# Side-chain substitutions in a nanobody against SE_2295

The target is the UPF0213 protein SE_2295 from Staphylococcus epidermidis: MDKHFVYIVKCNDGSLYTGYAKDVNARVIKHNNGKGAKYTKIRRPVELVYQETYTTKSEALKREYEIKTYTRQQKLKMIQEG

The starting binder is a nanobody of 119 residues: EVQLLESGGGEVQPGGSLRLSCAASGFTLGDYPMSWYRQAPGKQREWVSHIKRSGTLQYAESVKGRFTISRDNAKNTLYLQMSSLRAEDTAVYYCARMDFYNDDISTVWGQGTLVTVKP

Predicted complex (target, then binder):
Amino acid sequence: MDKHFVYIVKCNDGSLYTGYAKDVNARVIKHNNGKGAKYTKIRRPVELVYQETYTTKSEALKREYEIKTYTRQQKLKMIQEG
Amino acid sequence: EVQLLESGGGEVQPGGSLRLSCAASGFTLGDYPMSWYRQAPGKQREWVSHIKRSGTLQYAESVKGRFTISRDNAKNTLYLQMSSLRAEDTAVYYCARMDFYNDDISTVWGQGTLVTVKP
């Protein structure tokens, strides 16, 4: 059964980047190899600090969008709690 | 003052089992989400397992069904029970806690404990 992840990485400049992946470890490796996203490429290294798992892609993408609307303080509180 | 001390690593044959421990001091372990990571020689550190404050468990796909994360709040200790070990599980294993202050995050790491699965 495929799993769908919504995750947050902390970039080298301290900023938080939210993304979607089917394999979080593989995605973080891609980011750190400079093959992920433009945002993270120039802010390497990145470190995984949060993840959520969903059984459908639609749920994961909806959640990714929701988290991207959060302030930094909201993200930090969410990461500290879970 | 926050410290994490891993132990329980060693050499084991394929298919074998080990239990790693992470003794926490300077904080109450059950008040924080906690993780295990590992780093094989020449590779990037990768996430292995996570326990939320709620007790919800998460695992990397490569270890699902073989590894179990748990904690003992009375002993302030995090565990990783590893079974059905394979050569690709050879790595230094680290426990980790997120540290939050002044609108920033840092990770508190232990020193690591080496697990070697013999070929």

Residues are numbered sequentially along each chain, without an antibody numbering scheme. All structures and binding outcomes here are computed, not measured.

The site includes a hydrophobic patch formed by target Val49, Leu76 and Ile79, along with charged Lys10, Glu47 and Arg72. The binder's CDR3 loop meets the patch with Met98, Phe100 and Ile105, and the charges with Asp103, Asp104 and Thr107. CDR1 and CDR2 reach the target's C-terminal end, while the framework lies against target Asn25, Ile29, Asn33, Leu48 and Gln51. Each step modifies the best design so far, initially the starting binder, and is compared with it.

## Step 1: R53S, F100N and D103Y

The form carrying R53S, F100N and D103Y is predicted to grip the target less tightly. In the starting binder, Arg53 rests against target Glu81, Phe100 covers target Leu76, Ile79 and Gln80, and Asp103 forms a salt bridge with target Arg72. The variant cannot be placed reliably, but losing both an aromatic surface and a charge pair is a plausible cause.

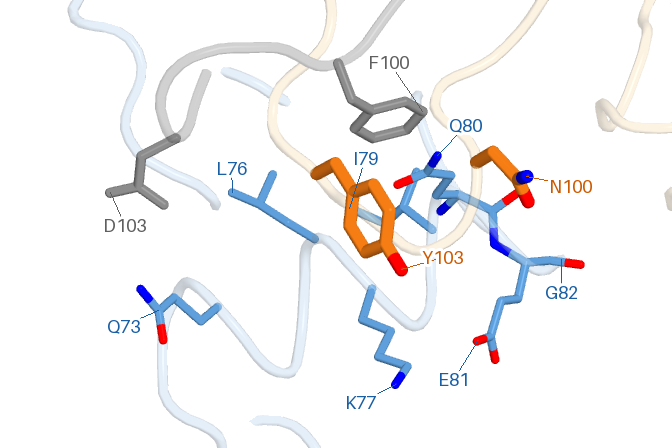
D103Y and F100N laid onto the earlier pose near target Gln73, Leu76, Ile79 and Gln80, with old side chains gray, new ones orange and target residues blue. Dashes in these pictures mark polar contacts in a single prediction; the text counts only contacts that most of the models share.

## Step 2: I105D and S106T

Together, I105D and S106T probably leave the binder holding the target far less tightly, according to the prediction. Binder Ile105 nestles against target Leu76 and Ile79, whereas binder Ser106 only grazes target Lys10. No dependable pose emerges for the variant. Aspartate at 105 would bring a charge against nonpolar side chains, where little repays the cost of shedding its water.

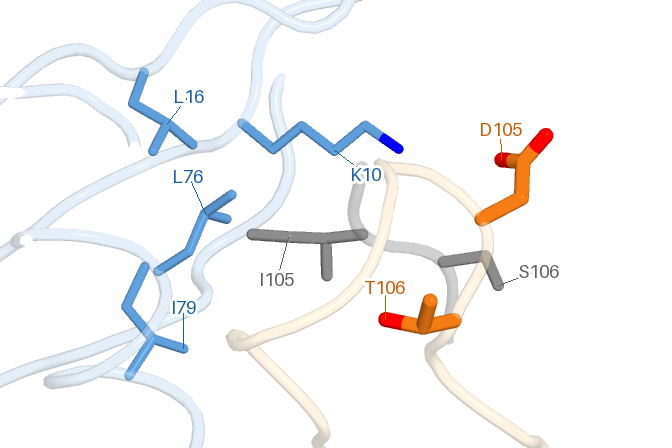
I105D and S106T laid onto the earlier pose, with target Lys10, Leu16, Leu76 and Ile79.

## Step 3: P33G, S106D and T107S

Against the target, the variant with P33G, S106D and T107S is predicted to perform far worse than the best design so far. It removes the proline ring that touches target Gln80, adds a charge near target Lys10 and trims the threonine that hydrogen-bonds to target Glu47. The new contacts are uncertain, and no single substitution can be blamed.

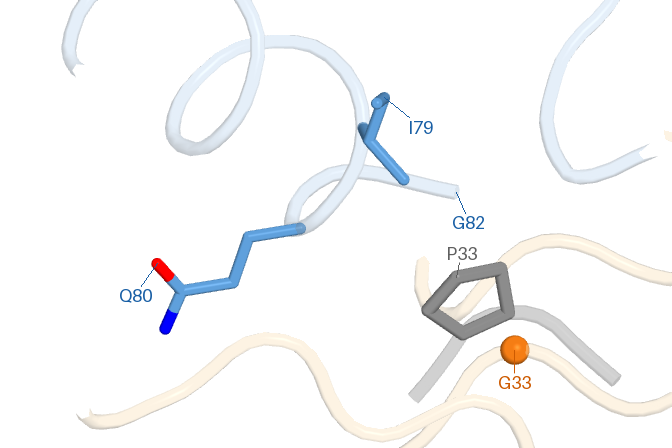
P33G beside target Ile79, Gln80 and Gly82.

## Step 4: F100V and I105F

In this binder, F100V with I105F sharply reduces predicted binding. Both original side chains lie against target Leu76 and Ile79, and both replacements are still hydrophobic. Although the variant has no trustworthy pose, the result suggests that shape matters too: valine may fall short at 100, or a rigid ring may crowd 105.

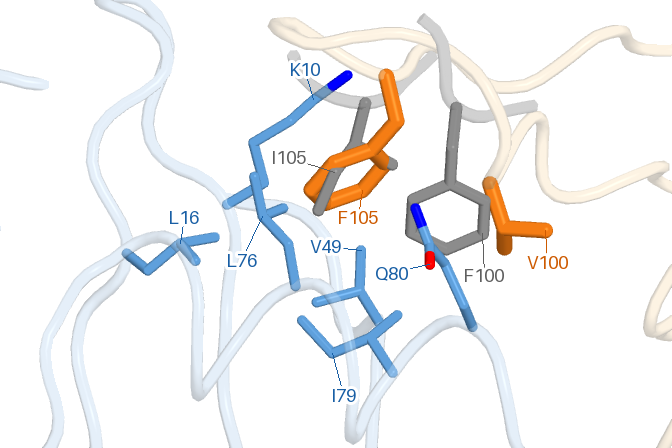
I105F and F100V among target Lys10, Val49, Leu76, Ile79 and Gln80.

## Step 5: R53W, F100L and T107Y

For R53W, F100L and T107Y, the computed verdict is that binding is destabilized. Large rings replace the binder side chains that meet target Glu81 and Glu47, while the ring over target Leu76 and Ile79 is removed. Tyrosine keeps a hydroxyl but holds it much farther out than threonine does, which could break the bond to target Glu47. The modelled complex is too uncertain to confirm this.

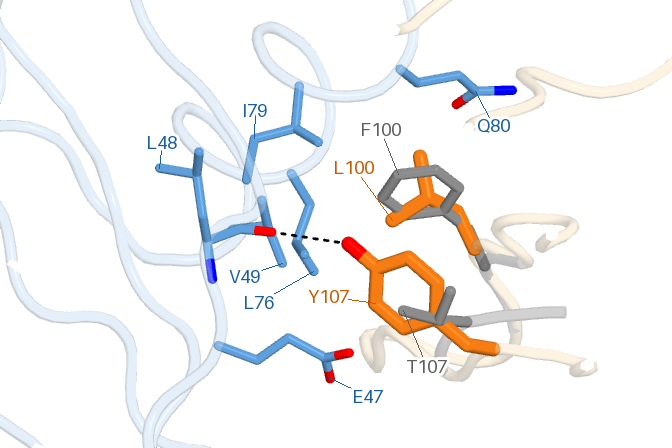
F100L and T107Y with target Glu47, Val49, Leu76 and Ile79.

## Step 6: P33G and Q58N

Under P33G and Q58N, predicted binding is far worse. Binder Gln58 hydrogen-bonds to the backbone of target Gln51, and asparagine, one carbon shorter, may not reach it. The proline against target Gln80 also goes. Without a reliable pose, the effect on either contact remains an inference.

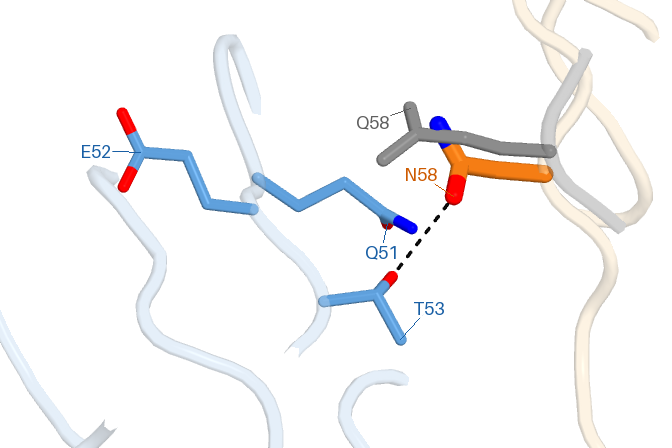
Q58N next to target Gln51, Glu52 and Thr53.

## Step 7: P33G and S106T

The form with P33G and S106T is predicted to grip the target more tightly, and it becomes the best design so far. The contacts do not explain why. Binder Gly33 merely brushes target Gly82, where proline leaned on target Gln80, and binder Thr106 loses serine's faint touch on target Lys10.

Since P33G can be part of an improvement, the losses in steps 3 and 6 probably involve the substitutions that accompany it there.

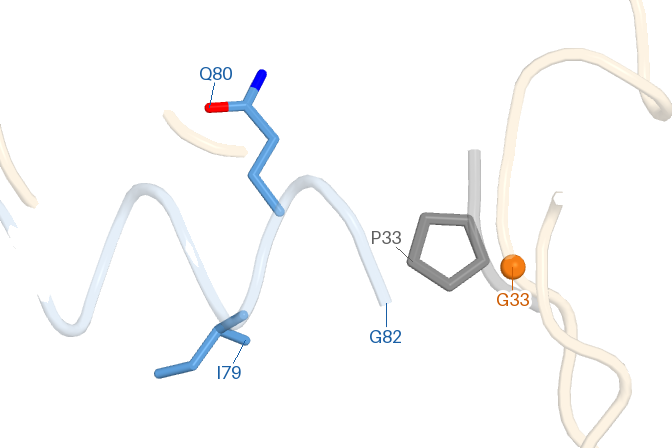
P33G with target Ile79, Gln80 and Gly82.

## Step 8: F100Y, D104Q and I105E

F100Y, D104Q and I105E are expected to leave the binder holding the target far less tightly. They add a hydroxyl near target Ile79 and Gln80, remove the charge that pairs with target Lys10 and Arg72, and put an acid where isoleucine meets target Val49, Leu76 and Ile79. The variant's placement is unresolved, but as in step 2, a charge at binder position 105 seems ill suited to this patch.

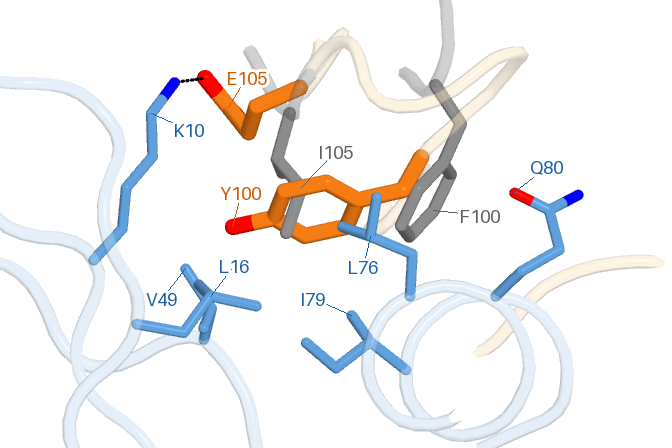
F100Y and I105E with target Lys10, Val49, Leu76, Ile79 and Gln80.

## Step 9: M98L and F100L

In this binder, M98L with F100L boosts predicted binding, and both are carried forward. Binder Leu98 keeps methionine's contact with target Val49 but not with Ile79. Binder Leu100 touches target Leu76 and Gln80, where phenylalanine touched Ile79 and Gln80.

Elsewhere, binder Trp47 gains target Phe5 and Val24, and binder Arg53 settles against target Glu81. Binder Asp104 loses its salt bridge to target Arg72, and binder Ile105 leaves target Val49. The benefit may therefore come from a small shift of the whole interface.

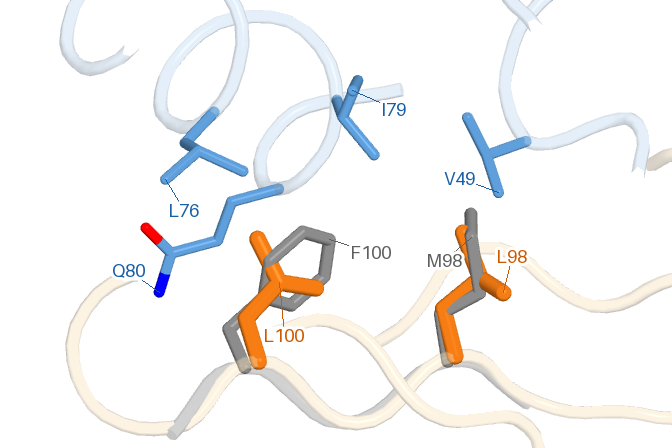
F100L and M98L with target Val49, Leu76, Ile79 and Gln80.

## Step 10: H50F and L98I

The computed verdict on H50F with L98I is a strong destabilization of binding. Binder His50 hydrogen-bonds to the backbone of target Gly82, which phenylalanine's ring cannot do. Isoleucine at 98 branches closer to the backbone than leucine and may fit differently against target Val49. Either could matter, as no convincing pose is found.

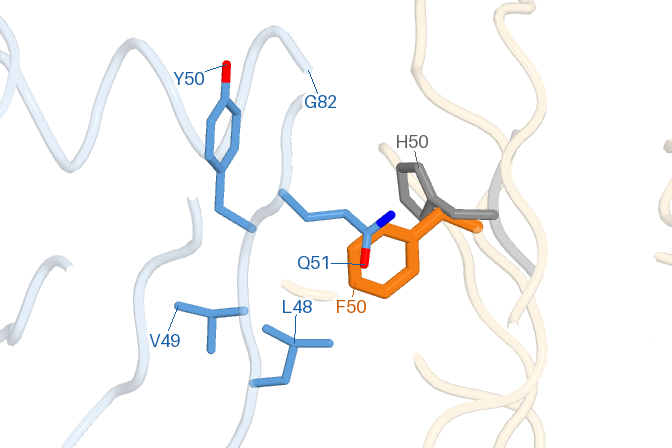
H50F near target Leu48, Val49, Tyr50, Gln51 and Gly82.

## Step 11: L100F, D104Q and T106W

Under L100F, D104Q and T106W, predicted binding is better, making this the best design so far. The restored binder Phe100 adds target Ile79 to the Leu76 and Gln80 that leucine reached. Binder Gln104 gives up the salt bridge to target Lys10 and only skims target Arg72, while binder Trp106, like threonine, hardly meets Lys10.

Binder Ile105 now presses against target Lys10 and Val49, and binder Glu61 pairs with target Lys3, although binder Trp47 leaves target Phe5 and Val24. Fuller coverage of the hydrophobic patch may contribute, but the three substitutions share the credit.

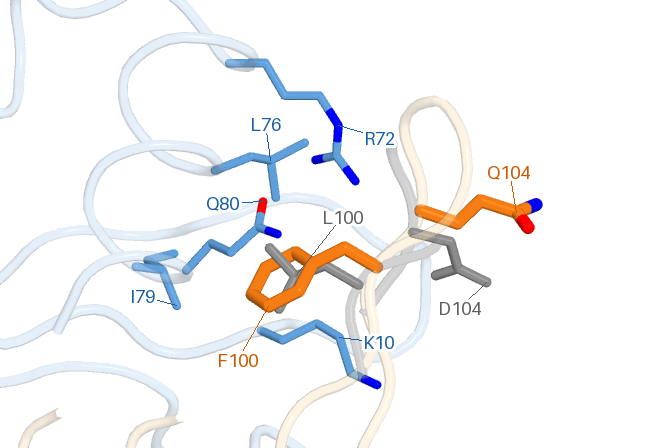
L100F and D104Q with target Lys10, Arg72, Leu76, Ile79 and Gln80.

## Step 12: R53H and F100H

The form bearing R53H and F100H is predicted to grip the target less tightly. Binder His53 only grazes target Glu81 and Gly82, where arginine rested on Glu81. Binder His100 keeps target Gln80 but loses Leu76 and Ile79, suggesting that a smaller, more polar ring covers them poorly. New framework contacts with target Phe5, Val24 and Asn25 apparently do not compensate.

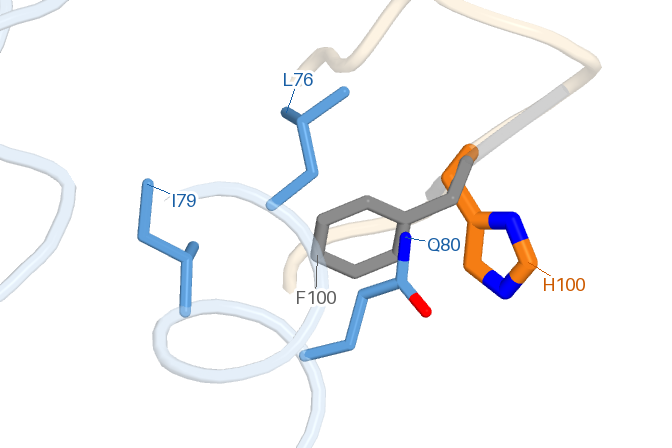
F100H opposite target Leu76, Ile79 and Gln80.

## Step 13: Y32H and L98P

Y32H and L98P are expected to leave the binder attached less tightly. Binder position 32 has no lasting contact with the target as either residue, while Pro98 loses leucine's contact with target Val49. Proline also restricts the backbone and may reshape CDR3. The salt bridge from binder Glu61 to target Lys3 disappears as well.

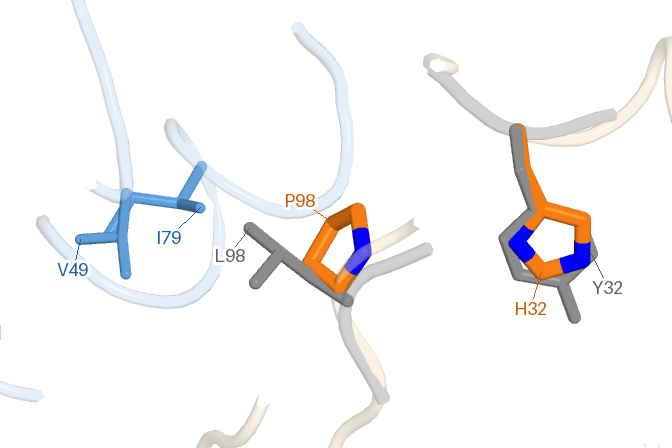
L98P and Y32H with target Val49 and Ile79.

## Step 14: G30S, T56R and L98P

Against the target, the variant with G30S, T56R and L98P is predicted to perform worse than the best design so far. Binder position 30 stays out of contact. Unlike threonine, binder Arg56 reaches the target, forming a salt bridge with Asp2 and hydrogen bonds with Thr53.

However, binder Pro98 again loses target Val49, binder Phe100 loses target Leu76, and binder Glu61 parts from target Lys3. Added polar contacts do not ensure a gain when hydrophobic packing is lost alongside them.

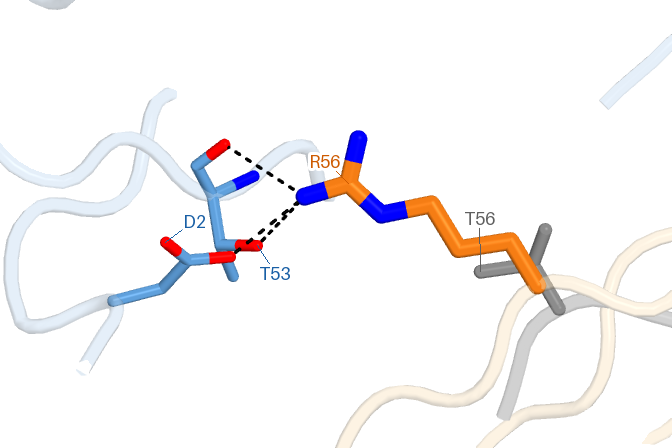
T56R beside target Asp2 and Thr53.

## Step 15: L98T and I105L

In this binder, L98T with I105L greatly reduces predicted binding. Yet binder Thr98 still touches target Val49, and binder Leu105 keeps all of isoleucine's partners, including the backbone hydrogen bond to target Lys10. Binder Phe100 does lose target Ile79, and binder Glu61 loses target Lys3, but the contacts hardly explain so large a drop. A hydroxyl in the patch or altered branching could be responsible.

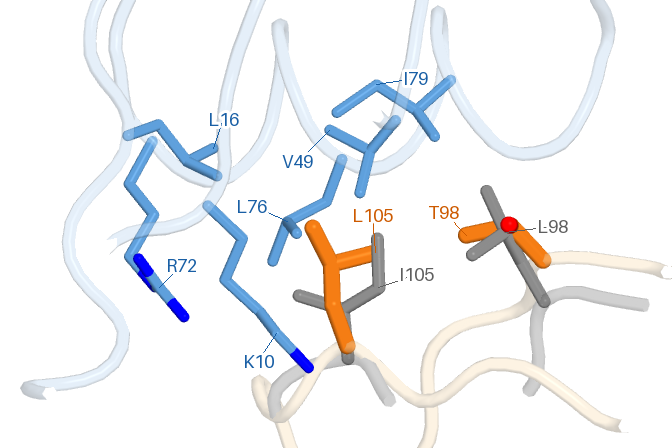
I105L and L98T among target Lys10, Val49, Leu76 and Ile79.

## Step 16: R53K and L98Y

For R53K with L98Y, the computed verdict is less stable binding. Binder Tyr98 stays against target Val49 and adds a hydrogen bond to the backbone of target Leu48. Binder Lys53 keeps arginine's charge but makes only glancing contact with target Glu81 and Gly82. That looser contact, or the bulk of tyrosine, may outweigh the new bond.

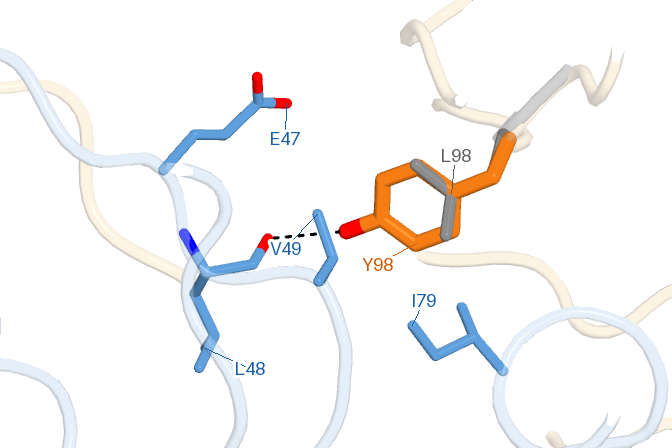
L98Y with target Glu47, Leu48, Val49 and Ile79.

## Step 17: G33D, F100L and T107L

Under G33D, F100L and T107L, predicted binding is far worse, and the pose is unreliable. Binder Asp33 would bring a negative charge near the target's C-terminal Gly82, and the side chain of binder Leu107 cannot hydrogen-bond to target Glu47. Because F100L is part of the gain in step 9, these two are the likelier causes.

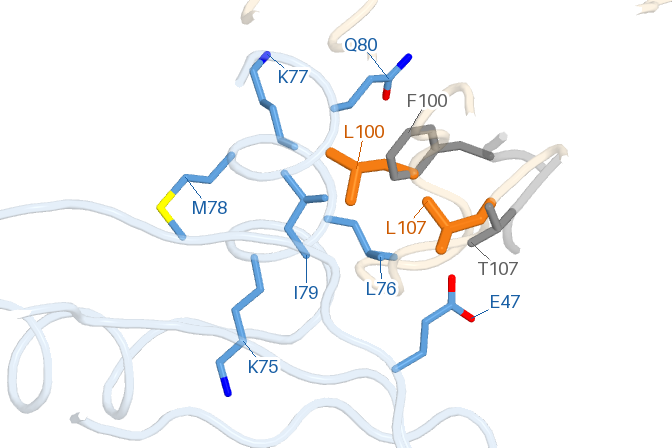
T107L and F100L laid onto the earlier pose, with target Glu47, Leu76, Ile79 and Gln80.

## Step 18: L98F and D103V

The form with L98F and D103V shows weaker predicted binding. Binder Phe98 still meets target Val49. Binder Val103 keeps the backbone hydrogen bond to target Arg72 but loses the salt bridge, and it merely rests against target Gln73, where aspartate made a hydrogen bond. Binder Glu61 also separates from target Lys3. The lost polar interactions are a plausible cause, though the larger ring at 98 may contribute.

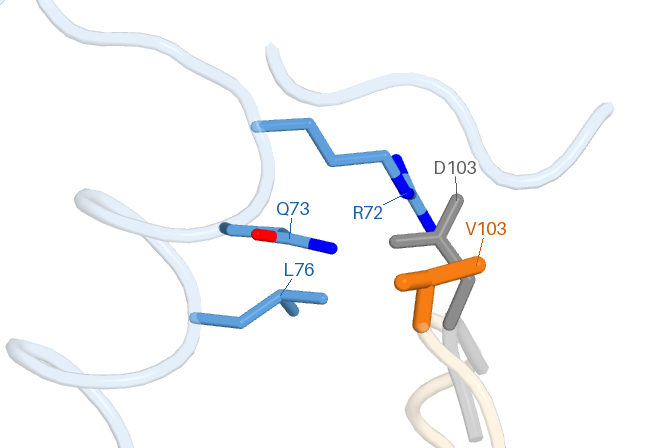
D103V beside target Arg72, Gln73 and Leu76.

## The resulting design and what the target favors

The best design overall comes from step 11: EVQLLESGGGEVQPGGSLRLSCAASGFTLGDYGMSWYRQAPGKQREWVSHIKRSGTLQYAESVKGRFTISRDNAKNTLYLQMSSLRAEDTAVYYCARLDFYNDQIWTVWGQGTLVTVKP

It differs from the start by P33G, M98L, D104Q and S106W, and is predicted to bind far better, with a confidently modelled interface.

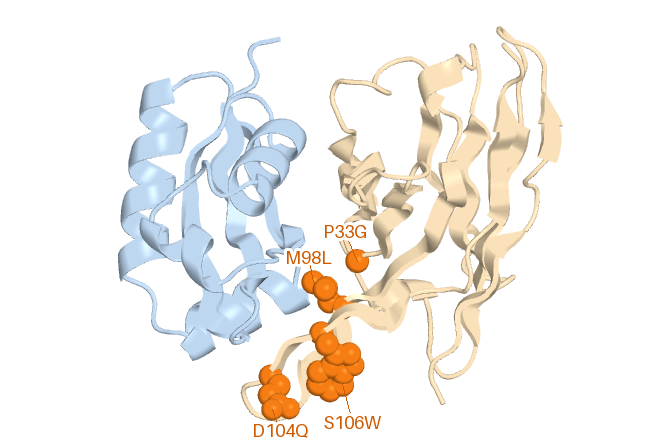
The final complex, with the target pale blue, the binder pale orange and side chains that differ from the start shown as orange spheres.

Every step combines substitutions, so preferences at single positions are inferred. The predictions favor a closely fitted hydrophobic CDR3 over target Val49, Leu76 and Ile79: leucine at binder position 98, phenylalanine at 100 (leucine can also serve) and isoleucine at 105.

Around that patch, they favor keeping binder Asp103 for target Arg72 and Gln73, binder Thr107 for target Glu47, and binder Arg53 against target Glu81. Binder His50 and Gln58 supply hydrogen bonds to the target's backbone. Framework Tyr37, Gln44 and Trp47 also carry the interface, though no step varies them. Glycine at binder position 33, glutamine at 104 and tryptophan at 106 are accommodated with little direct contact.

The predictions argue against an acid or a change of shape at binder position 105, small or polar residues at 100, and proline, β-branched or aromatic residues at 98. They also argue against shortening or removing the binder's polar groups at 50, 58, 103 and 107.